# Fitting a nanobody to a Rothia glyoxalase-family protein

This site mixes oily methionine and aromatic side chains with charged groups and backbone that need polar partners. A binder has to cover the first kind of surface without stranding the second. The target is a glyoxalase/fosfomycin resistance/dioxygenase domain-containing protein from Rothia, and the binder is a nanobody. Every structure and outcome here comes from prediction, not measurement.

Target sequence: MAQMNVYLSNHHGTTREAFDFYEKLFGAQRDGLIRYRDMADALKSAGMYKEEWGEKIAHTAIKFDNMTLMGSDVMNEEAPEGAPASFLVYSADSVPDADRVFAALSEGGTVLYPLEMQVWEAYDRCCIDRFGTAWEVMYEGQNL

Starting nanobody: EVQLVESGGGLVQAGGSLRLSCVASGISLSDNYVAWYRQPPGNERDWVATIAGGRALYADSVKGRFTVSRDNAKNTLYLQMNSLEPEDTATYYCWDYQHKIWGQGTLVTVSS

Numbering runs sequentially along each chain rather than by an antibody scheme. Each step mutates the incumbent, the best design so far, and is judged against it.

## CDR1 and its neighbouring loops

Does binding survive mutating the binder's tyrosine 33 to lysine and alanine 56 to isoleucine? No, it is predicted to weaken sharply. In the incumbent, Tyr33 lies against the target's Ile34, Met39 and His59 and hydrogen-bonds to that histidine, while Ala56 pairs backbone to backbone with target Glu121. The variant cannot be placed reliably. Lysine seems a poor substitute for a ring on a largely oily patch, but either mutation could be responsible.

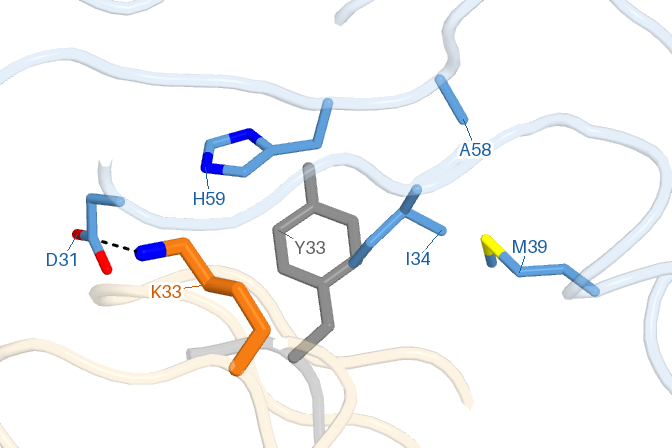
Tyrosine 33 to lysine near target Ile34, Met39 and His59, with the old side chain gray, the new one orange and target residues blue. Throughout, dashed lines are the polar contacts of just the one model drawn; the discussion ignores those that don't recur across predictions.

How does mutating the binder's asparagine 32 to histidine alter the interaction? The predicted interaction is diminished. Asn32 only grazes target Asp31, and His32 finds no lasting partner. Binder Tyr33 gains target Gly32 and Leu33 but loses Met39, and binder Thr50 and Leu57 both leave target Trp120. The cost may lie in this disturbed packing elsewhere.

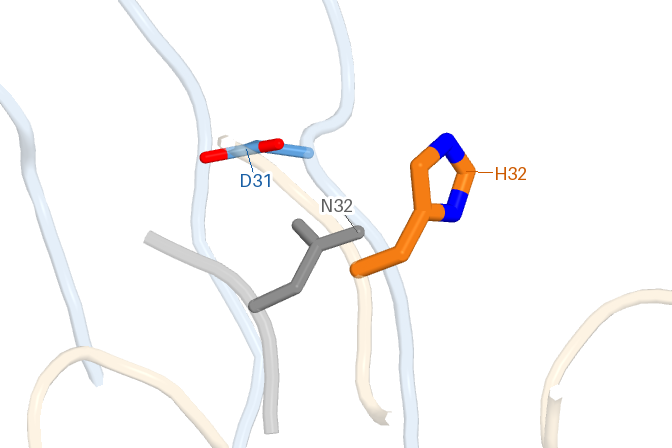
Asparagine 32 to histidine, with target Asp31.

Does changing the binder's tyrosine 33 to leucine and tyrosine 97 to lysine enhance binding? No, predicted binding falls steeply, and no dependable pose emerges. Both tyrosines cover the target's Ile34 and Met39, and Tyr97 also meets Asp38. Leucine stays oily and lysine could in principle pair with the aspartate, but removing both rings probably strips too much from this shared patch.

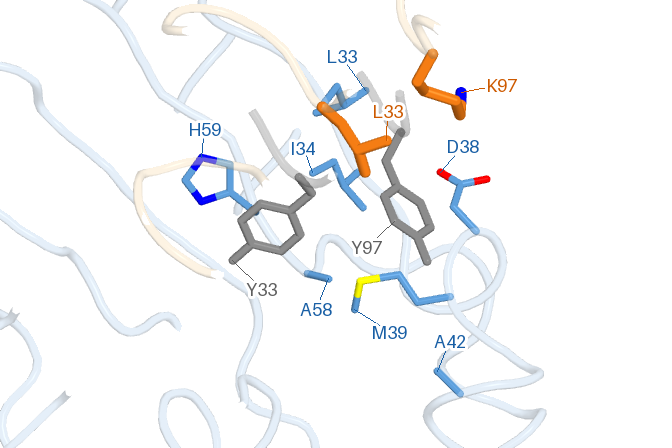
Tyrosine 33 to leucine and tyrosine 97 to lysine, with target Ile34, Asp38, Met39 and His59.

Does it hurt or help to turn the binder's aspartate 31 to asparagine and asparagine 32 to tyrosine? It hurts predicted binding. Binder Asp31 forms a salt bridge with target Lys63, but also sits near the like charge of the target's own Asp31. Asn31 replaces that repulsion with a hydrogen bond and gives up the bridge, while Tyr32 makes no stable contact. The pose shifts, and the same contacts with target Met39 and Trp120 disappear as with His32, perhaps outweighing the local relief.

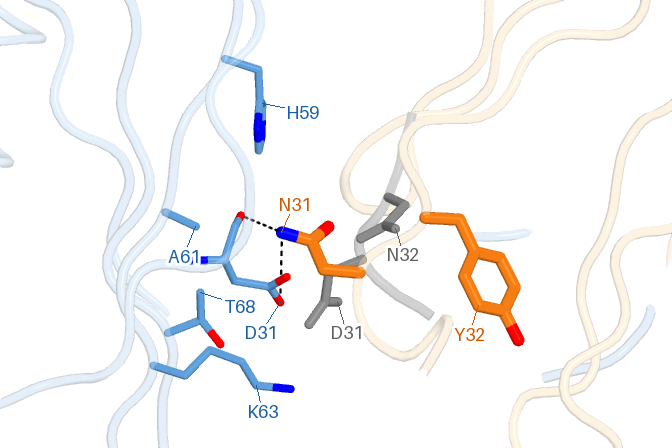
Aspartate 31 to asparagine and asparagine 32 to tyrosine, with target Asp31, His59 and Lys63.

Does binding stay intact with the binder's aspartate 31 mutated to histidine and tyrosine 97 to phenylalanine? No, it is expected to weaken greatly. His31 loses the bridge to target Lys63 and merely brushes target Asp31. Phe97 keeps the target's Ile34 and Asp38 but not Met39, which binder Tyr33 also loses as the pose moves. Uncovering that methionine may matter, although the two mutations cannot be separated.

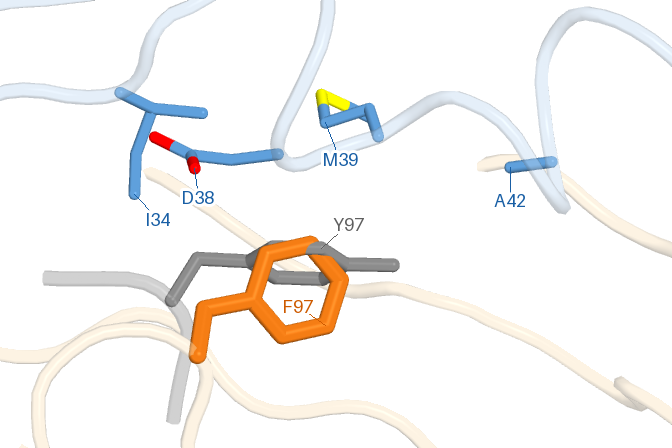
Tyrosine 97 to phenylalanine, with target Ile34, Asp38 and Met39.

What happens to the interaction when the binder's tyrosine 33 goes to arginine and alanine 56 to leucine? It is greatly diminished in the prediction, which gives no trustworthy pose. Arginine can hydrogen-bond, but it brings charge where Tyr33 covers the target's Ile34 and Met39. Leucine adds bulk beside the backbone pairing with target Glu121. Either could be the obstacle.

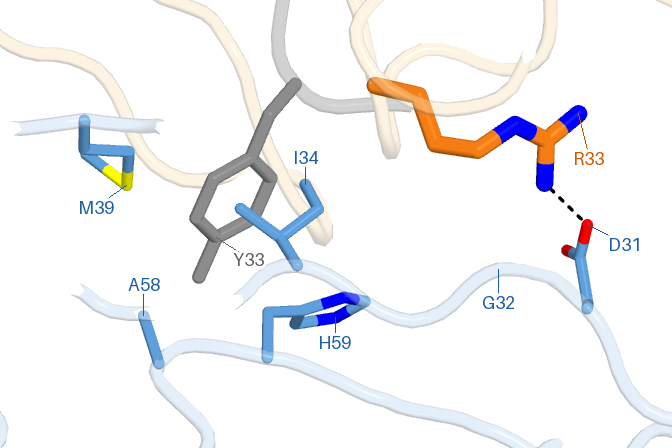
Tyrosine 33 to arginine, with target Ile34, Met39 and His59.

Does mutating the binder's aspartate 31 to phenylalanine enhance binding? Yes, predicted binding improves, and this variant becomes the incumbent. The bridge to target Lys63 goes, as does the repulsion from target Asp31. Phe31 instead settles against the target's Asn5, Met70, Met138 and Glu140, with a backbone hydrogen bond to Glu140. Flexible, nonpolar methionines suit an aromatic ring, which plausibly explains the gain. Elsewhere, binder Gly54 gains a backbone pairing with target Tyr123, while binder Arg55 loses its bridge to target Glu136.

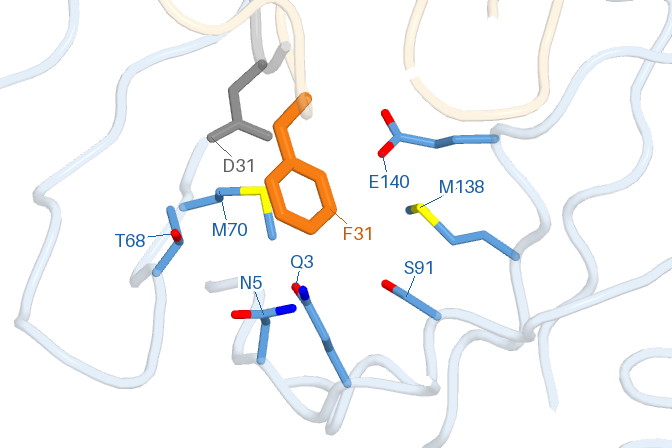
Aspartate 31 to phenylalanine, with target Asn5, Met70, Met138 and Glu140.

## CDR2 and the Trp120 loop

Is the Phe31 design hurt or helped by mutating alanine 52 to methionine and tyrosine 97 to methionine? Its predicted binding is hurt. The small Ala52 touches target Trp120, whereas Met52 holds no consistent contact. Met97 keeps the target's Ile34 and Met39 but loses Asp38. Despite new contacts from binder Tyr33 and Gln98, CDR2 gives up its pairing with target Tyr123 and its contact with Ala46. The longer residue 52 may fit poorly, though it is not tested alone.

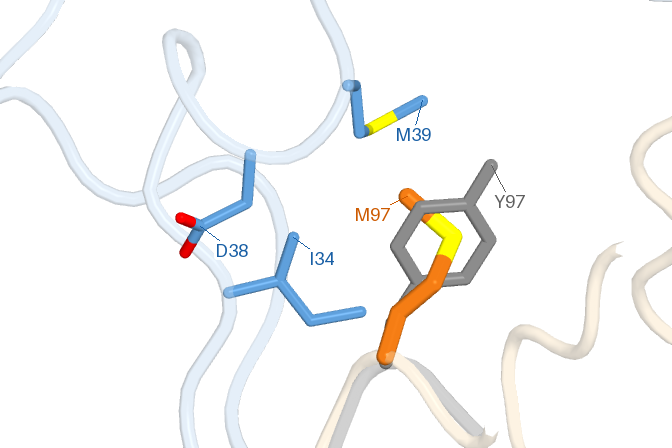
Tyrosine 97 to methionine, with target Ile34, Asp38 and Met39.

Can binding survive mutating the binder's glycine 53 to asparagine and tyrosine 97 to arginine? No, the modelled binding is far weaker, with no credible pose. Gly53 lies just within reach of the target's Met138 and Glu140, where a side chain might crowd the interface or strain the loop. Arginine also replaces a ring over target Ile34 and Met39 with a charge. The blame cannot be divided.

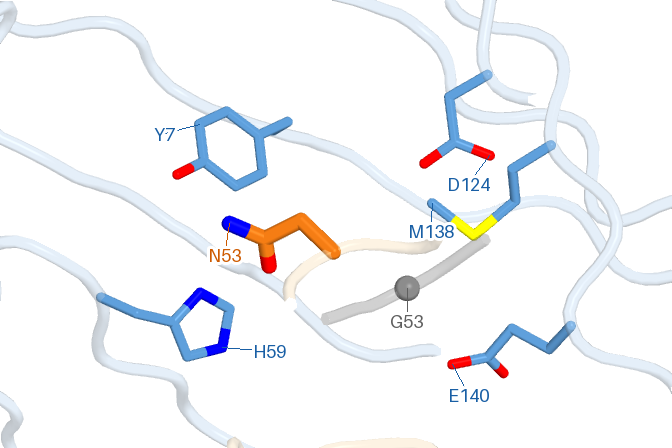
Glycine 53 to asparagine, laid onto the earlier design's pose, with target Asp124, Met138 and Glu140.

How does the binder's alanine 56 to threonine mutation affect the interaction? It leaves the predicted interaction essentially unaltered, so Ala56 stays. Thr56 preserves the backbone pairing with target Glu121 and adds a hydrogen bond to that residue's backbone, while binder Arg70 loses its packing against target Glu140. A contact made through the main chain can evidently accommodate a small branched side chain.

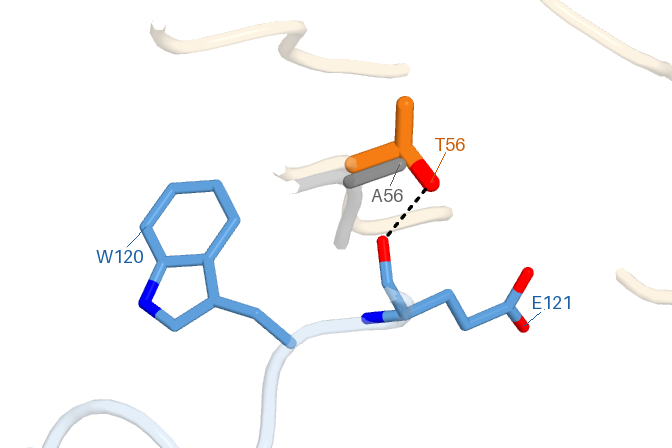
Alanine 56 to threonine, with target Trp120 and Glu121.

## CDR1, CDR3 and the interface rim

Does changing the binder's phenylalanine 31 to tyrosine enhance binding? No, computed binding is about the same, and Phe31 remains. Tyr31 keeps the ring's contacts and adds hydrogen bonds to the target's Gln3, Asn5 and Ser91. These may only repay the cost of taking a hydroxyl out of water.

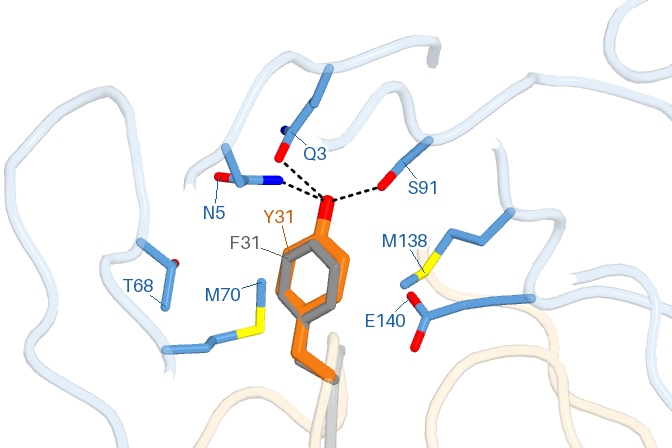
Phenylalanine 31 to tyrosine, with target Gln3, Asn5, Met70, Ser91 and Met138.

Do asparagine 32 to histidine and glutamine 98 to asparagine together hurt or help the binder? They help predicted binding, and both enter the incumbent. Where Asn32 only skims target Asp31, His32 rests against it and hydrogen-bonds to it. Residue 98 trades contact with the target's Gly32 and Ile34 for a hydrogen bond to the backbone of that same aspartate. Binder Phe31 also gains a backbone hydrogen bond with target His59.

His32 alone is unfavorable in the starting design, so context seems to matter. It may need Phe31, Asn98 or both, and neither new mutation can claim the gain by itself.

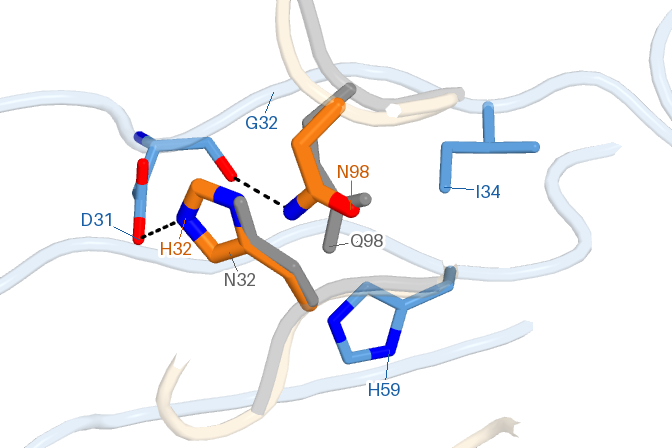
Glutamine 98 to asparagine and asparagine 32 to histidine, with target Asp31, Gly32 and Ile34.

Does binding survive the binder's tyrosine 58 to leucine mutation intact? Yes, it is predicted to be about level, and the incumbent keeps Tyr58. The tyrosine leans on target Glu121, whereas leucine makes only glancing contact with the target's Ser45 and Leu144. This ring therefore appears to contribute little.

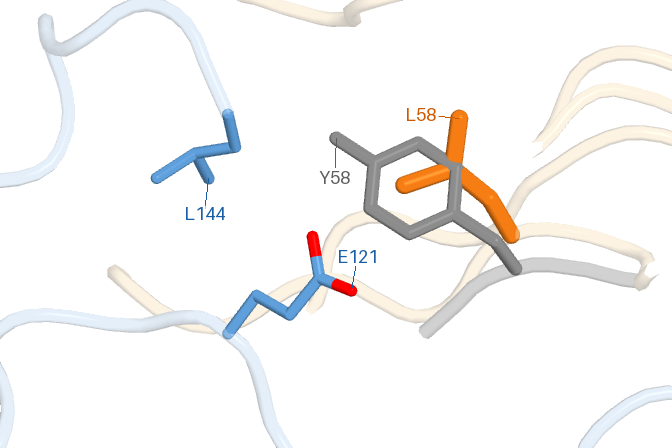
Tyrosine 58 to leucine, with target Glu121 and Leu144.

What does mutating the binder's phenylalanine 31 to isoleucine do to the interaction? It diminishes the modelled interaction. In the incumbent, Phe31 contacts the target's Asn5, Thr68, Met70, Met138 and Glu140, with backbone hydrogen bonds to His59 and Glu140. Ile31 retains only the contacts with Thr68 and Met70. Oiliness alone seems insufficient, since the shorter, branched side chain does not span the pocket.

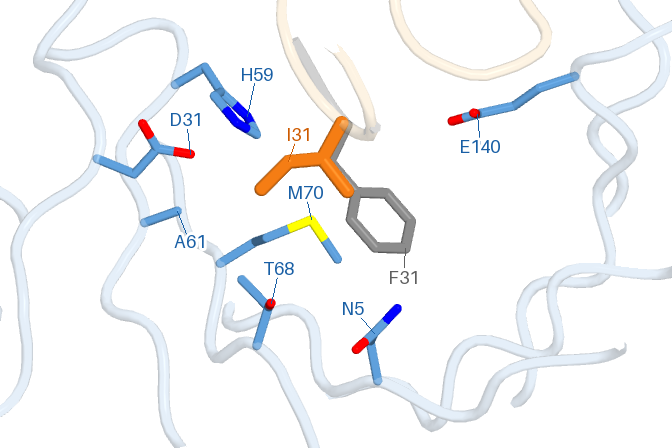
Phenylalanine 31 to isoleucine, with target Asn5, Thr68, Met70 and Glu140.

Does the binder's serine 30 to aspartate variant enhance binding? No, predicted binding is much the same, and Ser30 is retained. Both side chains stay at the fringe of the target's Asp31 and Glu140. The added negative charge is probably too exposed to water to matter.

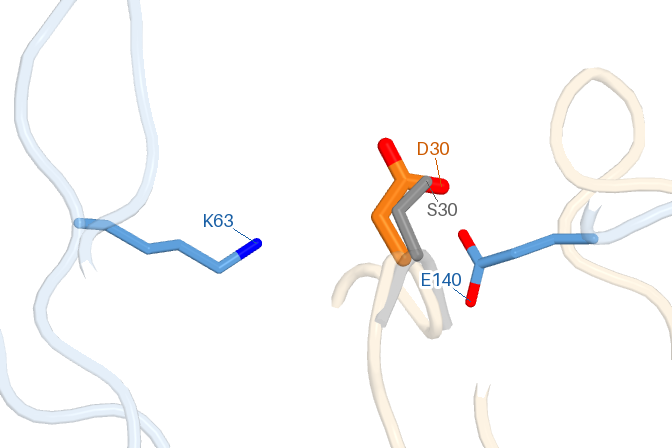
Serine 30 to aspartate, with target Lys63 and Glu140.

Does changing the binder's phenylalanine 31 to tryptophan hurt or help? It hurts, by prediction. Trp31 still reaches the target's Asn5, Met70 and Met138 and keeps the backbone hydrogen bond to Glu140. It loses the packing against Thr68 and Glu140 and the bond to His59, which suggests that the double ring is too large to seat as well.

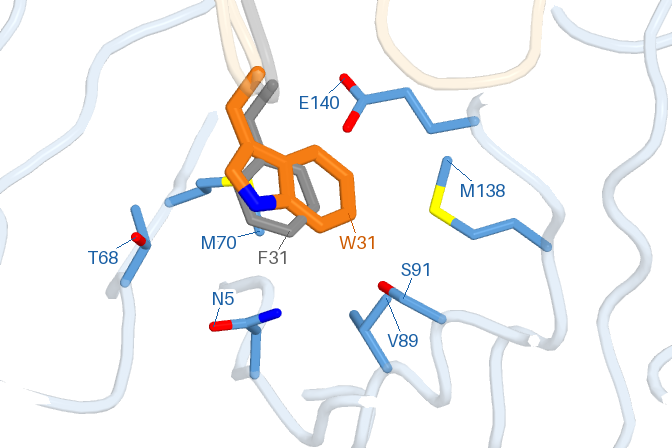
Phenylalanine 31 to tryptophan, with target Asn5, Thr68, Met70, Met138 and Glu140.

## What this target wants

The best design carries aspartate 31 to phenylalanine, asparagine 32 to histidine and glutamine 98 to asparagine. Its interface is modelled with confidence, and its predicted binding is far better than that of the starting nanobody.

Final nanobody: EVQLVESGGGLVQAGGSLRLSCVASGISLSFHYVAWYRQPPGNERDWVATIAGGRALYADSVKGRFTVSRDNAKNTLYLQMNSLEPEDTATYYCWDYNHKIWGQGTLVTVSS

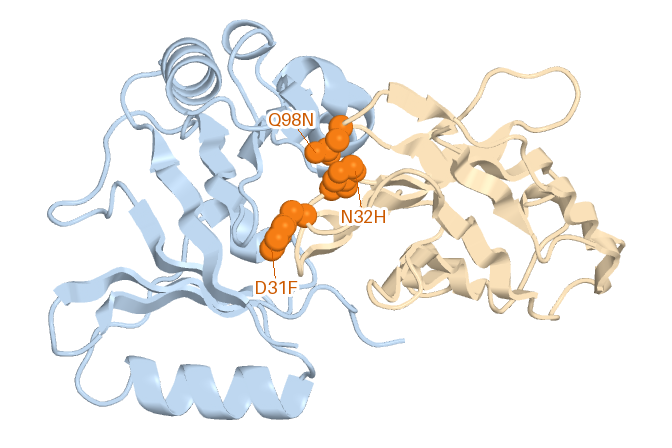
The final complex, with the target pale blue, the binder pale orange and side chains that differ from the start shown as orange spheres.

The predictions favor a single six-membered ring, phenylalanine or tyrosine, at binder position 31, against the target's Met70 and Met138. With phenylalanine there, they favor His32 and Asn98 together as hydrogen-bond partners for target Asp31. They also favor keeping binder Tyr33 and Tyr97 over the target's Ile34 and Met39. Every variant replacing either tyrosine does worse, though each carries another mutation too.

In CDR2, the favored design keeps small residues at 52 and 53, backbone pairings from Gly54 and Ala56 to the target's Tyr123 and Glu121, and Leu57 against target Trp120. Binder Arg55, Arg70 and Lys100 form salt bridges with the target's Asp124, Glu140 and Asp38, respectively, while framework Tyr37 and Trp47 meet the helix bearing Asp41. These charged and framework residues are never varied, so their value is untested. Binder positions 30, 56 and 58 tolerate aspartate, threonine and leucine, respectively, without predicted gain.

The predictions argue against aspartate, isoleucine or tryptophan at binder position 31 and, more tentatively, against positive charge in place of Tyr33 or Tyr97 and added bulk at 52 or 53.